The target is a DUF5626 family protein, with this sequence: MNYTTGSTMYLPYGSYTRKVTGTSIAVSMGFTAKTYVSKNTANTKITSATNPWGQAWLGSLDTPTLSRPSKKSAKVTSQFTNNVASTTVWVKGTIVENHKLVTTYFL

The starting binder is a nanobody, numbered sequentially along its chain: QVQLQESGGGLVQAGGSLRLSCAASGHINDDFVFGWFRQAPGKEREFVGAILLLVDKISYADSVKDRFTISRDNAKNTVYLEMNNLKPEDTAVYYCAAVTLGVFSVTDPEKYAYWGQGTQVTVSS

Predicted starting complex, target first:
Amino acid sequence: MNYTTGSTMYLPYGSYTRKVTGTSIAVSMGFTAKTYVSKNTANTKITSATNPWGQAWLGSLDTPTLSRPSKKSAKVTSQFTNNVASTTVWVKGTIVENHKLVTTYFL
Amino acid sequence: QVQLQESGGGLVQAGGSLRLSCAASGHINDDFVFGWFRQAPGKEREFVGAILLLVDKISYADSVKDRFTISRDNAKNTVYLEMNNLKPEDTAVYYCAAVTLGVFSVTDPEKYAYWGQGTQVTVSS
Repeated sequence: MNYTTGSTMYLPYGSYTRKVTGTSIAVSMGFTAKTYVSKNTANTKITSATNPWGQAWLGSLDTPTLSRPSKKSAKVTSQFTNNVASTTVWVKGTIVENHKLVTTYFL
Repeated sequence: QVQLQESGGGLVQAGGSLRLSCAASGHINDDFVFGWFRQAPGKEREFVGAILLLVDKISYADSVKDRFTISRDNAKNTVYLEMNNLKPEDTAVYYCAAVTLGVFSVTDPEKYAYWGQGTQVTVSS
């Protein structure tokens, strides 16, 4: 499956609110993540994912769905439909290396 | 709690240029989408273009692509529509509209919560 690697954000120790977003010609999508980073890396996690949104430029999106593939990742998924096709689109935030929030997306 | 004021409309010869301004006041932040729409007499309101502030994503209707440019000035809370190579078919009342992020197509005028009063653009041949 092909996807795009978007931004990488540095995460300090403690709790913070971050916006996770992806943008293509057809669709922009995102959500709000709360992150907690611990010196004990087993405790580092995304504590919540909220406020999903999506903007279609020439087409439509169905209601976006938030999911948690792991304690360190959160994903918003929707169906994009235009005059030609319908396809599943998504944006995911993943904590890697304890201090990096990496955005990936297929839009 | 957002007010929009368009300015910059007027009469111009075909091939000419105009720059429209949309001054926004009230509680504006990066979670807003600004849209430009136009309406000619007896016709439906037509999407012109939009800017999503959070990611600086700009989109245009095919009929104006390559001739119109949307930009913004964060210090003045103002969005611009720069119109070049104007044609008689561009004659319309131009409206600025705004809405916070949600799930919608940016081309759908019914999704925008705030509207300006409109500014008339007339392109003579």

Nothing here has been measured: the structures and the effects on binding all come from computational prediction.

## Variant 1: positions 33 and 54

Val33 to Ile and Leu54 to Pro in the nanobody: a far worse predicted binder than the starting design. Originally, Val33 in CDR1 rests against the target's Gln55, and Leu54 in CDR2 against its Lys19 and Trp53. The variant has no reliable pose. Proline shortens the side chain's reach and restricts the backbone, which could upset CDR2, but the bulkier isoleucine may share the blame.

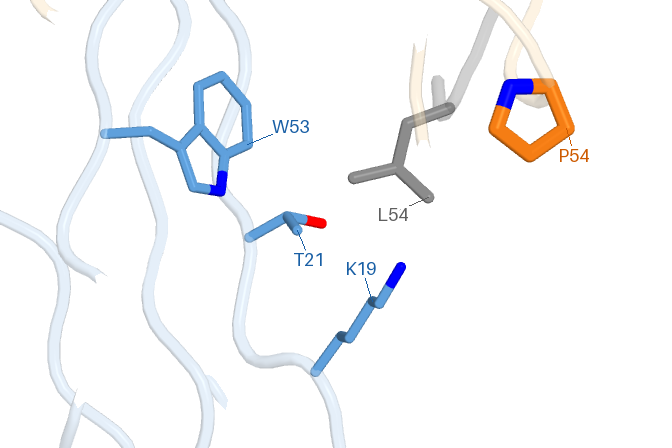
Leu54 to Pro, laid onto the earlier pose, with the old side chain gray, the new one orange, and target Lys19, Thr21 and Trp53 blue. The close-ups each come from a single predicted structure, whose polar contacts are dashed; the text goes by what most predictions agree on, which may be fewer bonds.

## Variant 2: positions 101 and 103

With Leu101 to Val and Val103 to Glu in place, the target is predicted to be engaged better than by the starting design. In CDR3, Val101 keeps leucine's contact with target Trp53 but drops Gln55. Residue 103 leaves target Trp53, keeps Pro64, and picks up Leu61 and Thr63, forming a backbone-to-backbone hydrogen bond with Leu61.

The binder's CDR2 also gains packing, while its Asp31 loses a salt bridge to target Lys19 and its Phe104 loses a backbone bond to target Gly54. The new anchor at Leu61 may help outweigh those losses. Both mutations enter the running best.

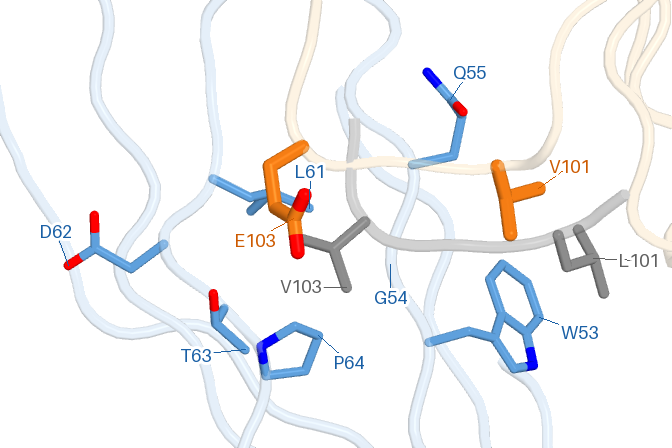
Val103 to Glu and Leu101 to Val, with target Trp53, Gln55, Leu61, Thr63 and Pro64.

## Variant 3: positions 52 and 102

The computed effect of Leu52 to Lys plus Gly102 to Leu is strongly unfavorable. In the running best, Leu52 of CDR2 sits against target Trp53, Gln55 and Trp57, while the backbone of Gly102 in CDR3 hydrogen-bonds to target Gly54 and Gln55. The variant cannot be placed with confidence. A charge among tryptophans could be costly, as could a side chain where two backbones approach closely.

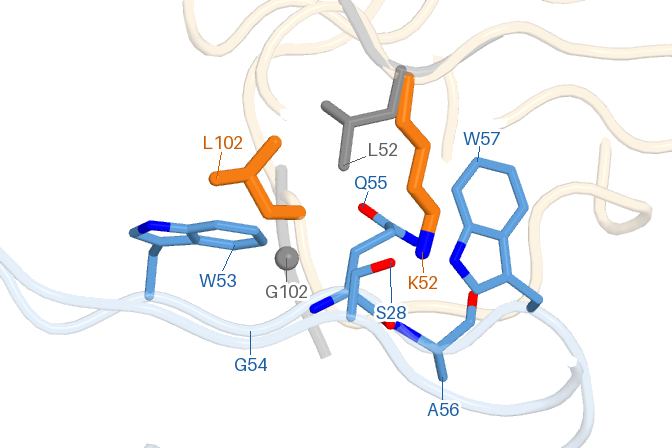
Gly102 to Leu and Leu52 to Lys, laid onto the earlier pose beside target Trp53, Gly54, Gln55 and Trp57.

## Variant 4: positions 103 and 104

For modelled binding, Glu103 to Asp with Phe104 to Tyr is severely detrimental. Binder Glu103 lies along target Leu61, Thr63 and Pro64, and binder Phe104 meets target Gln55 through packing and a backbone hydrogen bond. Both mutations look conservative, removing a methylene and adding a hydroxyl, yet no convincing complex emerges. The contacts do not reveal which matters.

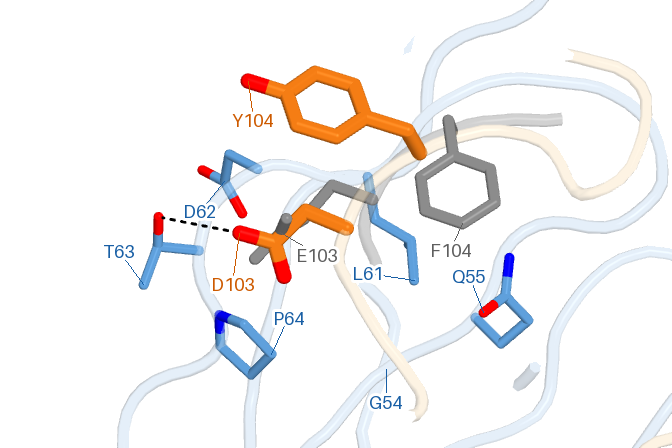
Glu103 to Asp and Phe104 to Tyr, near target Gln55, Leu61, Thr63 and Pro64.

## Variant 5: positions 52 and 103

In the presence of Leu52 to His and Glu103 to Ala, predicted binding appears greatly diminished. Histidine puts a polar ring where leucine meets target Trp53, Gln55 and Trp57, and alanine removes most of the side chain lying by target Leu61, Thr63 and Pro64. Either might weaken the packing, but the new pose is too uncertain to tell.

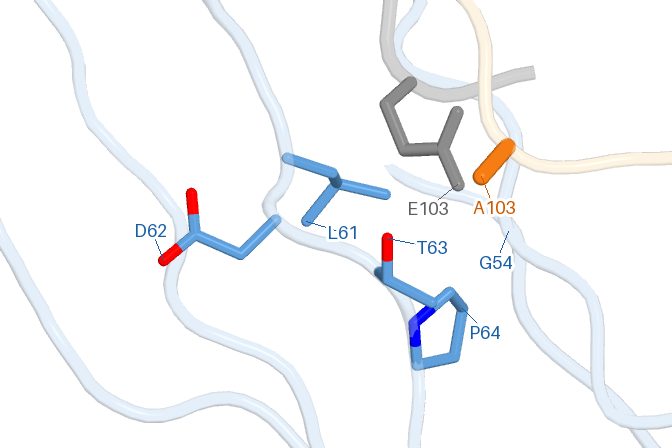
Glu103 to Ala, beside target Leu61, Thr63 and Pro64.

## Variant 6: positions 30, 54 and 57

Asp30 to Ser, Leu54 to Phe and Lys57 to Leu: a much poorer binder by prediction. In the running best, Asp30 makes no steady contact and Leu54 touches target Trp53. Binder Lys57 lies against target Thr23 and Trp57 and hydrogen-bonds to the backbone of Ser24. The variant yields no dependable pose. Leucine's side chain cannot make that bond, and phenylalanine may crowd Trp53, so the CDR2 mutations are the likelier culprits.

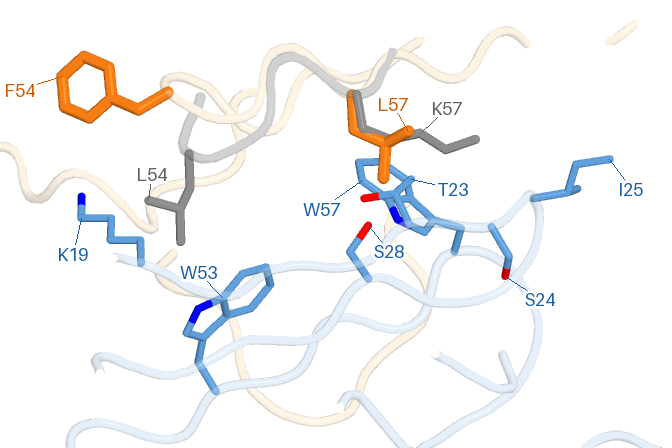
Lys57 to Leu and Leu54 to Phe, laid onto the earlier pose with target Thr23, Ser24, Trp53 and Trp57.

## Variant 7: positions 58 and 103

With Ile58 to Thr and Glu103 to Thr in place, modelled engagement is better than that of the running best. In CDR2, Ile58 has no stable contact, and Thr58 only grazes target Trp57. Binder Thr103 keeps the backbone bond and packing with target Leu61 while giving up Thr63 and Pro64. This suggests that the hold on Leu61 matters more than glutamate's charge or length, although neither mutation can be credited alone. Both are carried forward.

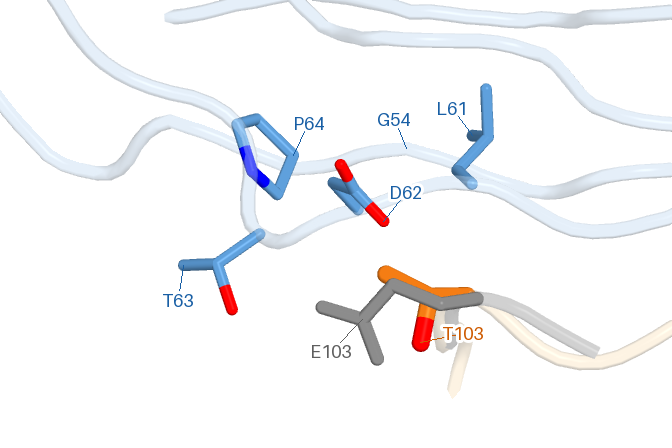
Glu103 to Thr, with target Leu61, Asp62, Thr63 and Pro64.

## Variant 8: positions 102 and 103

The predicted effect of Gly102 to Leu with Thr103 to Ser is highly unfavorable. The original pair makes backbone hydrogen bonds to target Gly54, Gln55 and Leu61, whereas the variant finds no well-defined position. Leucine at 102 again accompanies a large drop, consistent with a tight fit there, but losing threonine's methyl group beside target Leu61 could contribute.

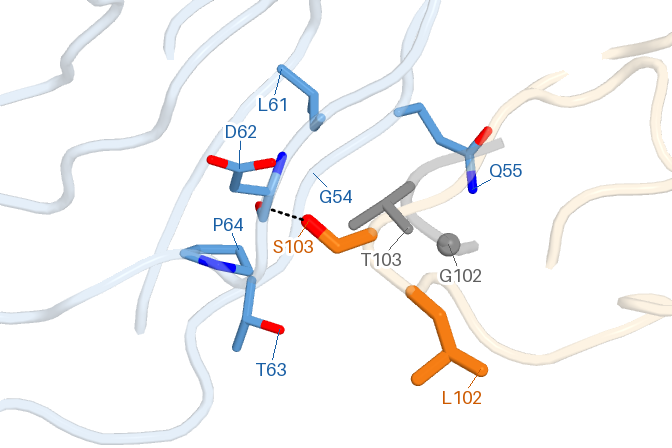
Thr103 to Ser and Gly102 to Leu, near target Gly54, Gln55 and Leu61.

## Variant 9: positions 57 and 107

Lys57 to Arg with Thr107 to Ile is detrimental to computed binding. Arg57 retains lysine's packing against target Thr23, Ile25 and Trp57 and adds hydrogen bonds to the backbone of Ser24 and Ile25. In CDR3, Thr107 merely brushes target Trp57, whereas Ile107 settles against target Leu58. These apparent gains do not explain the decline, and the running best stays unchanged.

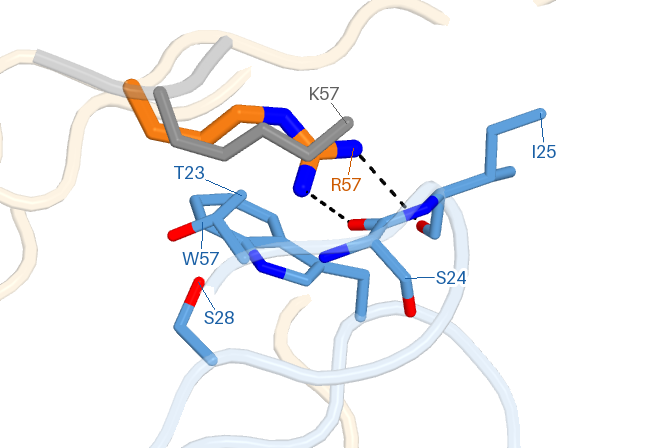
Lys57 to Arg, beside target Thr23, Ser24, Ile25 and Trp57.

## Variant 10: positions 52 and 59

With Leu52 to Tyr and Ser59 to Asp present, binding appears sharply reduced in the prediction. Both original CDR2 residues touch target Trp57, and Leu52 also reaches its Trp53 and Gln55. No trustworthy pose remains. Tyrosine may be too large for this spot, and aspartate may be costly to strip of water against an aromatic ring.

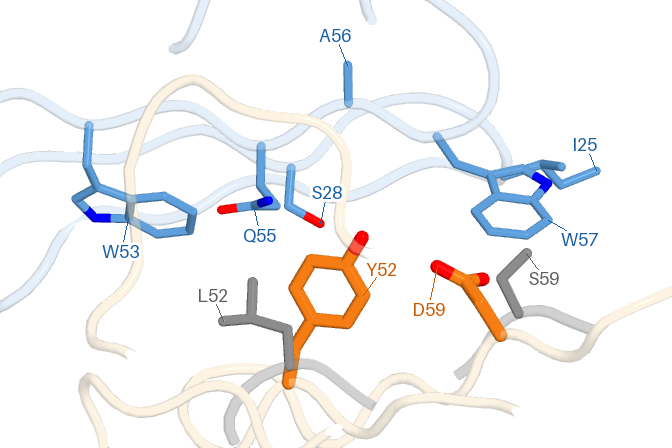
Leu52 to Tyr and Ser59 to Asp, with target Trp53, Gln55 and Trp57.

## Variant 11: positions 29, 104 and 108

Asn29 to Thr, Phe104 to Gln and Asp108 to Arg: a better predicted binder. Gln104 loses phenylalanine's packing against target Gln55 but keeps the backbone hydrogen bond to it, so the ring seems dispensable. Binder positions 29 in CDR1 and 108 in CDR3 make no lasting target contact before or after.

Elsewhere, binder Asp30 gains a salt bridge with target Lys19, and binder Val101 now touches target Gln55. The benefit may come indirectly from how the loops settle. All three mutations join the running best.

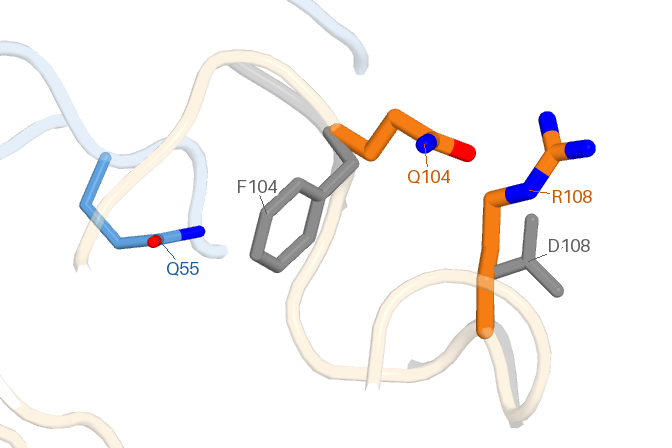
Phe104 to Gln and Asp108 to Arg, with target Gln55.

## Variant 12: positions 52 and 105

With Leu52 to Phe and Ser105 to Arg in place, the target is expected to be engaged far worse than by the running best. Phe52 keeps the contacts with target Trp53 and Trp57 and adds Gln55. In CDR3, however, Ser105 hydrogen-bonds to the backbone of target Trp57, and Arg105 finds no steady partner. The backbone bonds from binder Gly102 to target Gly54 and from binder Val106 to target Ala56 also disappear. Either larger side chain could be levering CDR3 off the target's strand.

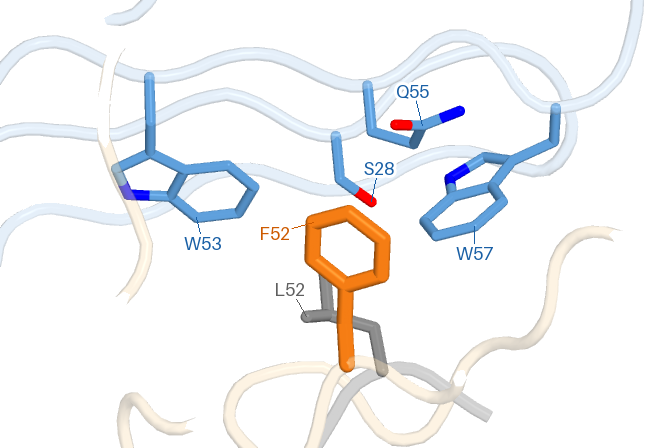
Leu52 to Phe, among target Ser28, Trp53, Gln55 and Trp57.

## Variant 13: positions 59, 102 and 106

Ser59 to Asn, Gly102 to Arg and Val106 to Pro together have a very unfavorable modelled effect. Asn59 still touches target Trp57. Arg102 keeps the bond to target Gln55, but its backbone pairs with target Ala56 instead of Gly54. Pro106 retains target Trp57 while losing valine's packing with Gln55 and its backbone bond to Ala56. Proline has no amide hydrogen to donate, so disturbed backbone pairing along CDR3 is a plausible cause.

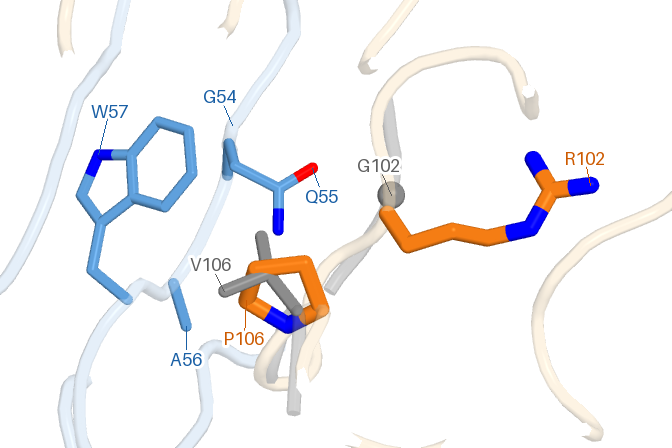
Gly102 to Arg and Val106 to Pro, along target Gly54, Gln55, Ala56 and Trp57.

## Variant 14: positions 99 and 111

For predicted binding, Val99 to Ala with Lys111 to Arg is beneficial. Both lie in CDR3. Position 99 has no regular target contact in either form, and Arg111 hydrogen-bonds to target Gln55 as lysine does. Arginine might offer better bonding geometry, or alanine might ease the loop's packing, but the contacts do not settle it. Both mutations are kept.

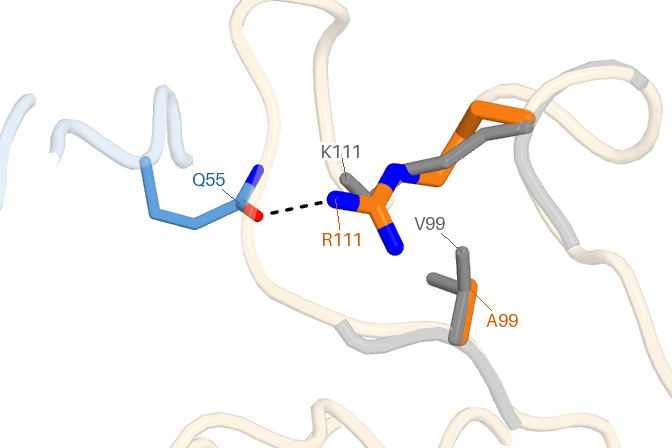
Lys111 to Arg and Val99 to Ala, with target Gln55.

## Variant 15: positions 105 and 111

In the presence of Ser105 to Val and Arg111 to Tyr, computed binding appears much weaker. Binder Ser105 bonds to the backbone of target Trp57 and pairs backbone to backbone with Gly59, whereas Val105 only skims these residues and Ala56. Binder Tyr111 preserves a hydrogen bond to target Gln55 and adds packing. Losing the small, hydroxyl-bearing serine looks the likelier cause, though it is not tested alone.

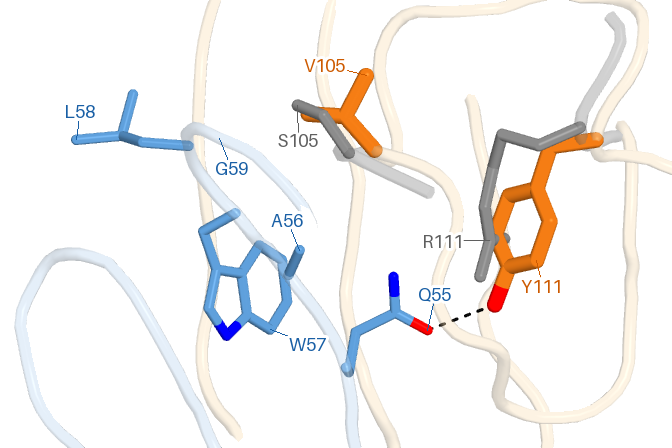
Ser105 to Val and Arg111 to Tyr, near target Gln55, Ala56, Trp57 and Gly59.

## Variant 16: positions 102 and 103

Gly102 to Phe and Thr103 to Asp: a far worse binder in the prediction. The running best uses these residues to hold target Gly54, Gln55 and Leu61, and the variant gives no credible arrangement to compare. A phenyl ring probably obstructs the close backbone approach, while aspartate lacks threonine's methyl group for packing against leucine.

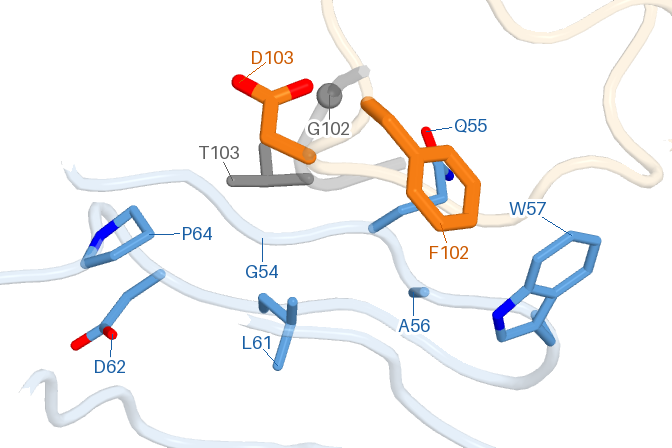
Thr103 to Asp and Gly102 to Phe, laid onto the earlier pose beside target Gly54, Gln55 and Leu61.

## Variant 17: positions 52 and 111

With Leu52 to Phe and Arg111 to Ala in place, predicted engagement falls far below that of the running best. Phe52 keeps target Trp53 and Trp57 and adds Ser28, while Ala111 loses the hydrogen bond to target Gln55. Binder Val55 parts from target Trp53, binder Lys57 from target Ile25, and binder Gly102 loses its bond to target Gly54. That bond goes in both Phe52 variants, suggesting that the ring wedges the partners apart, although each also removes a hydrogen-bonding side chain.

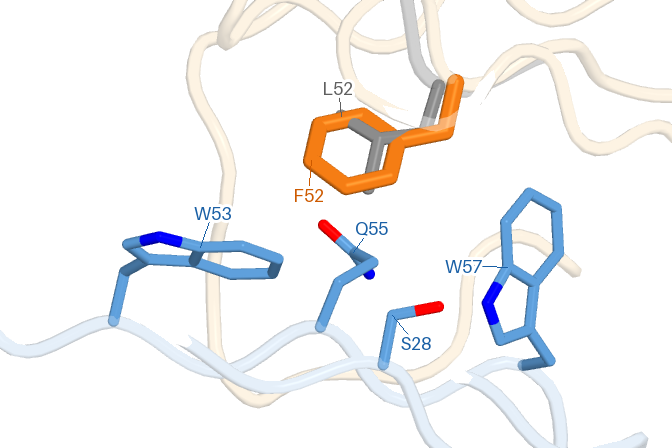
Leu52 to Phe, with target Ser28, Trp53, Gln55 and Trp57.

## What the predictions favor

The overall best is variant 14, predicted to bind far better than the starting nanobody. It carries Asn29 to Thr, Ile58 to Thr, Val99 to Ala, Leu101 to Val, Val103 to Thr, Phe104 to Gln, Asp108 to Arg and Lys111 to Arg.

Its sequence is: QVQLQESGGGLVQAGGSLRLSCAASGHITDDFVFGWFRQAPGKEREFVGAILLLVDKTSYADSVKDRFTISRDNAKNTVYLEMNNLKPEDTAVYYCAAATVGTQSVTRPERYAYWGQGTQVTVSS

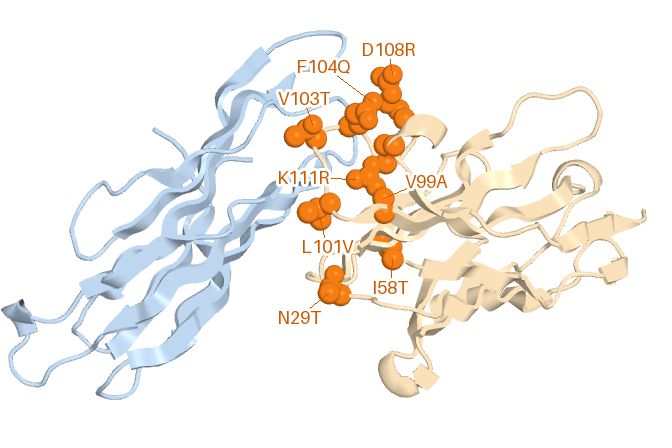
The final complex, with the target pale blue, the binder pale orange, and side chains that differ from the start as orange spheres.

The predictions favor a CDR3 whose backbone pairs closely with the target's: binder Gly102 with target Gly54, Thr103 with target Leu61, Ser105 with target Gly59, and Val106 with target Ala56. That points to glycine at 102, a small hydroxyl side chain at 105, a residue at 103 that can pack against leucine, and a free backbone amide at 106. Position 104 bonds through its backbone and need not be aromatic.

Around target Trp53 and Trp57, they favor moderately sized aliphatic groups, supplied by binder Leu52, Leu54, Val55, Val101 and Val106, with Lys57 and Ser59 alongside. Polar support comes from binder Arg111 bonding to target Gln55 and binder Asp30 pairing with target Lys19.

They disfavor aromatic or charged replacements at binder position 52, bulk at 102 or 105, proline at 54 or 106, and Asp, Ala or Ser at 103. Each of these is tried alongside other mutations, so the individual preferences are inferences, best supported for keeping Leu52 and Gly102.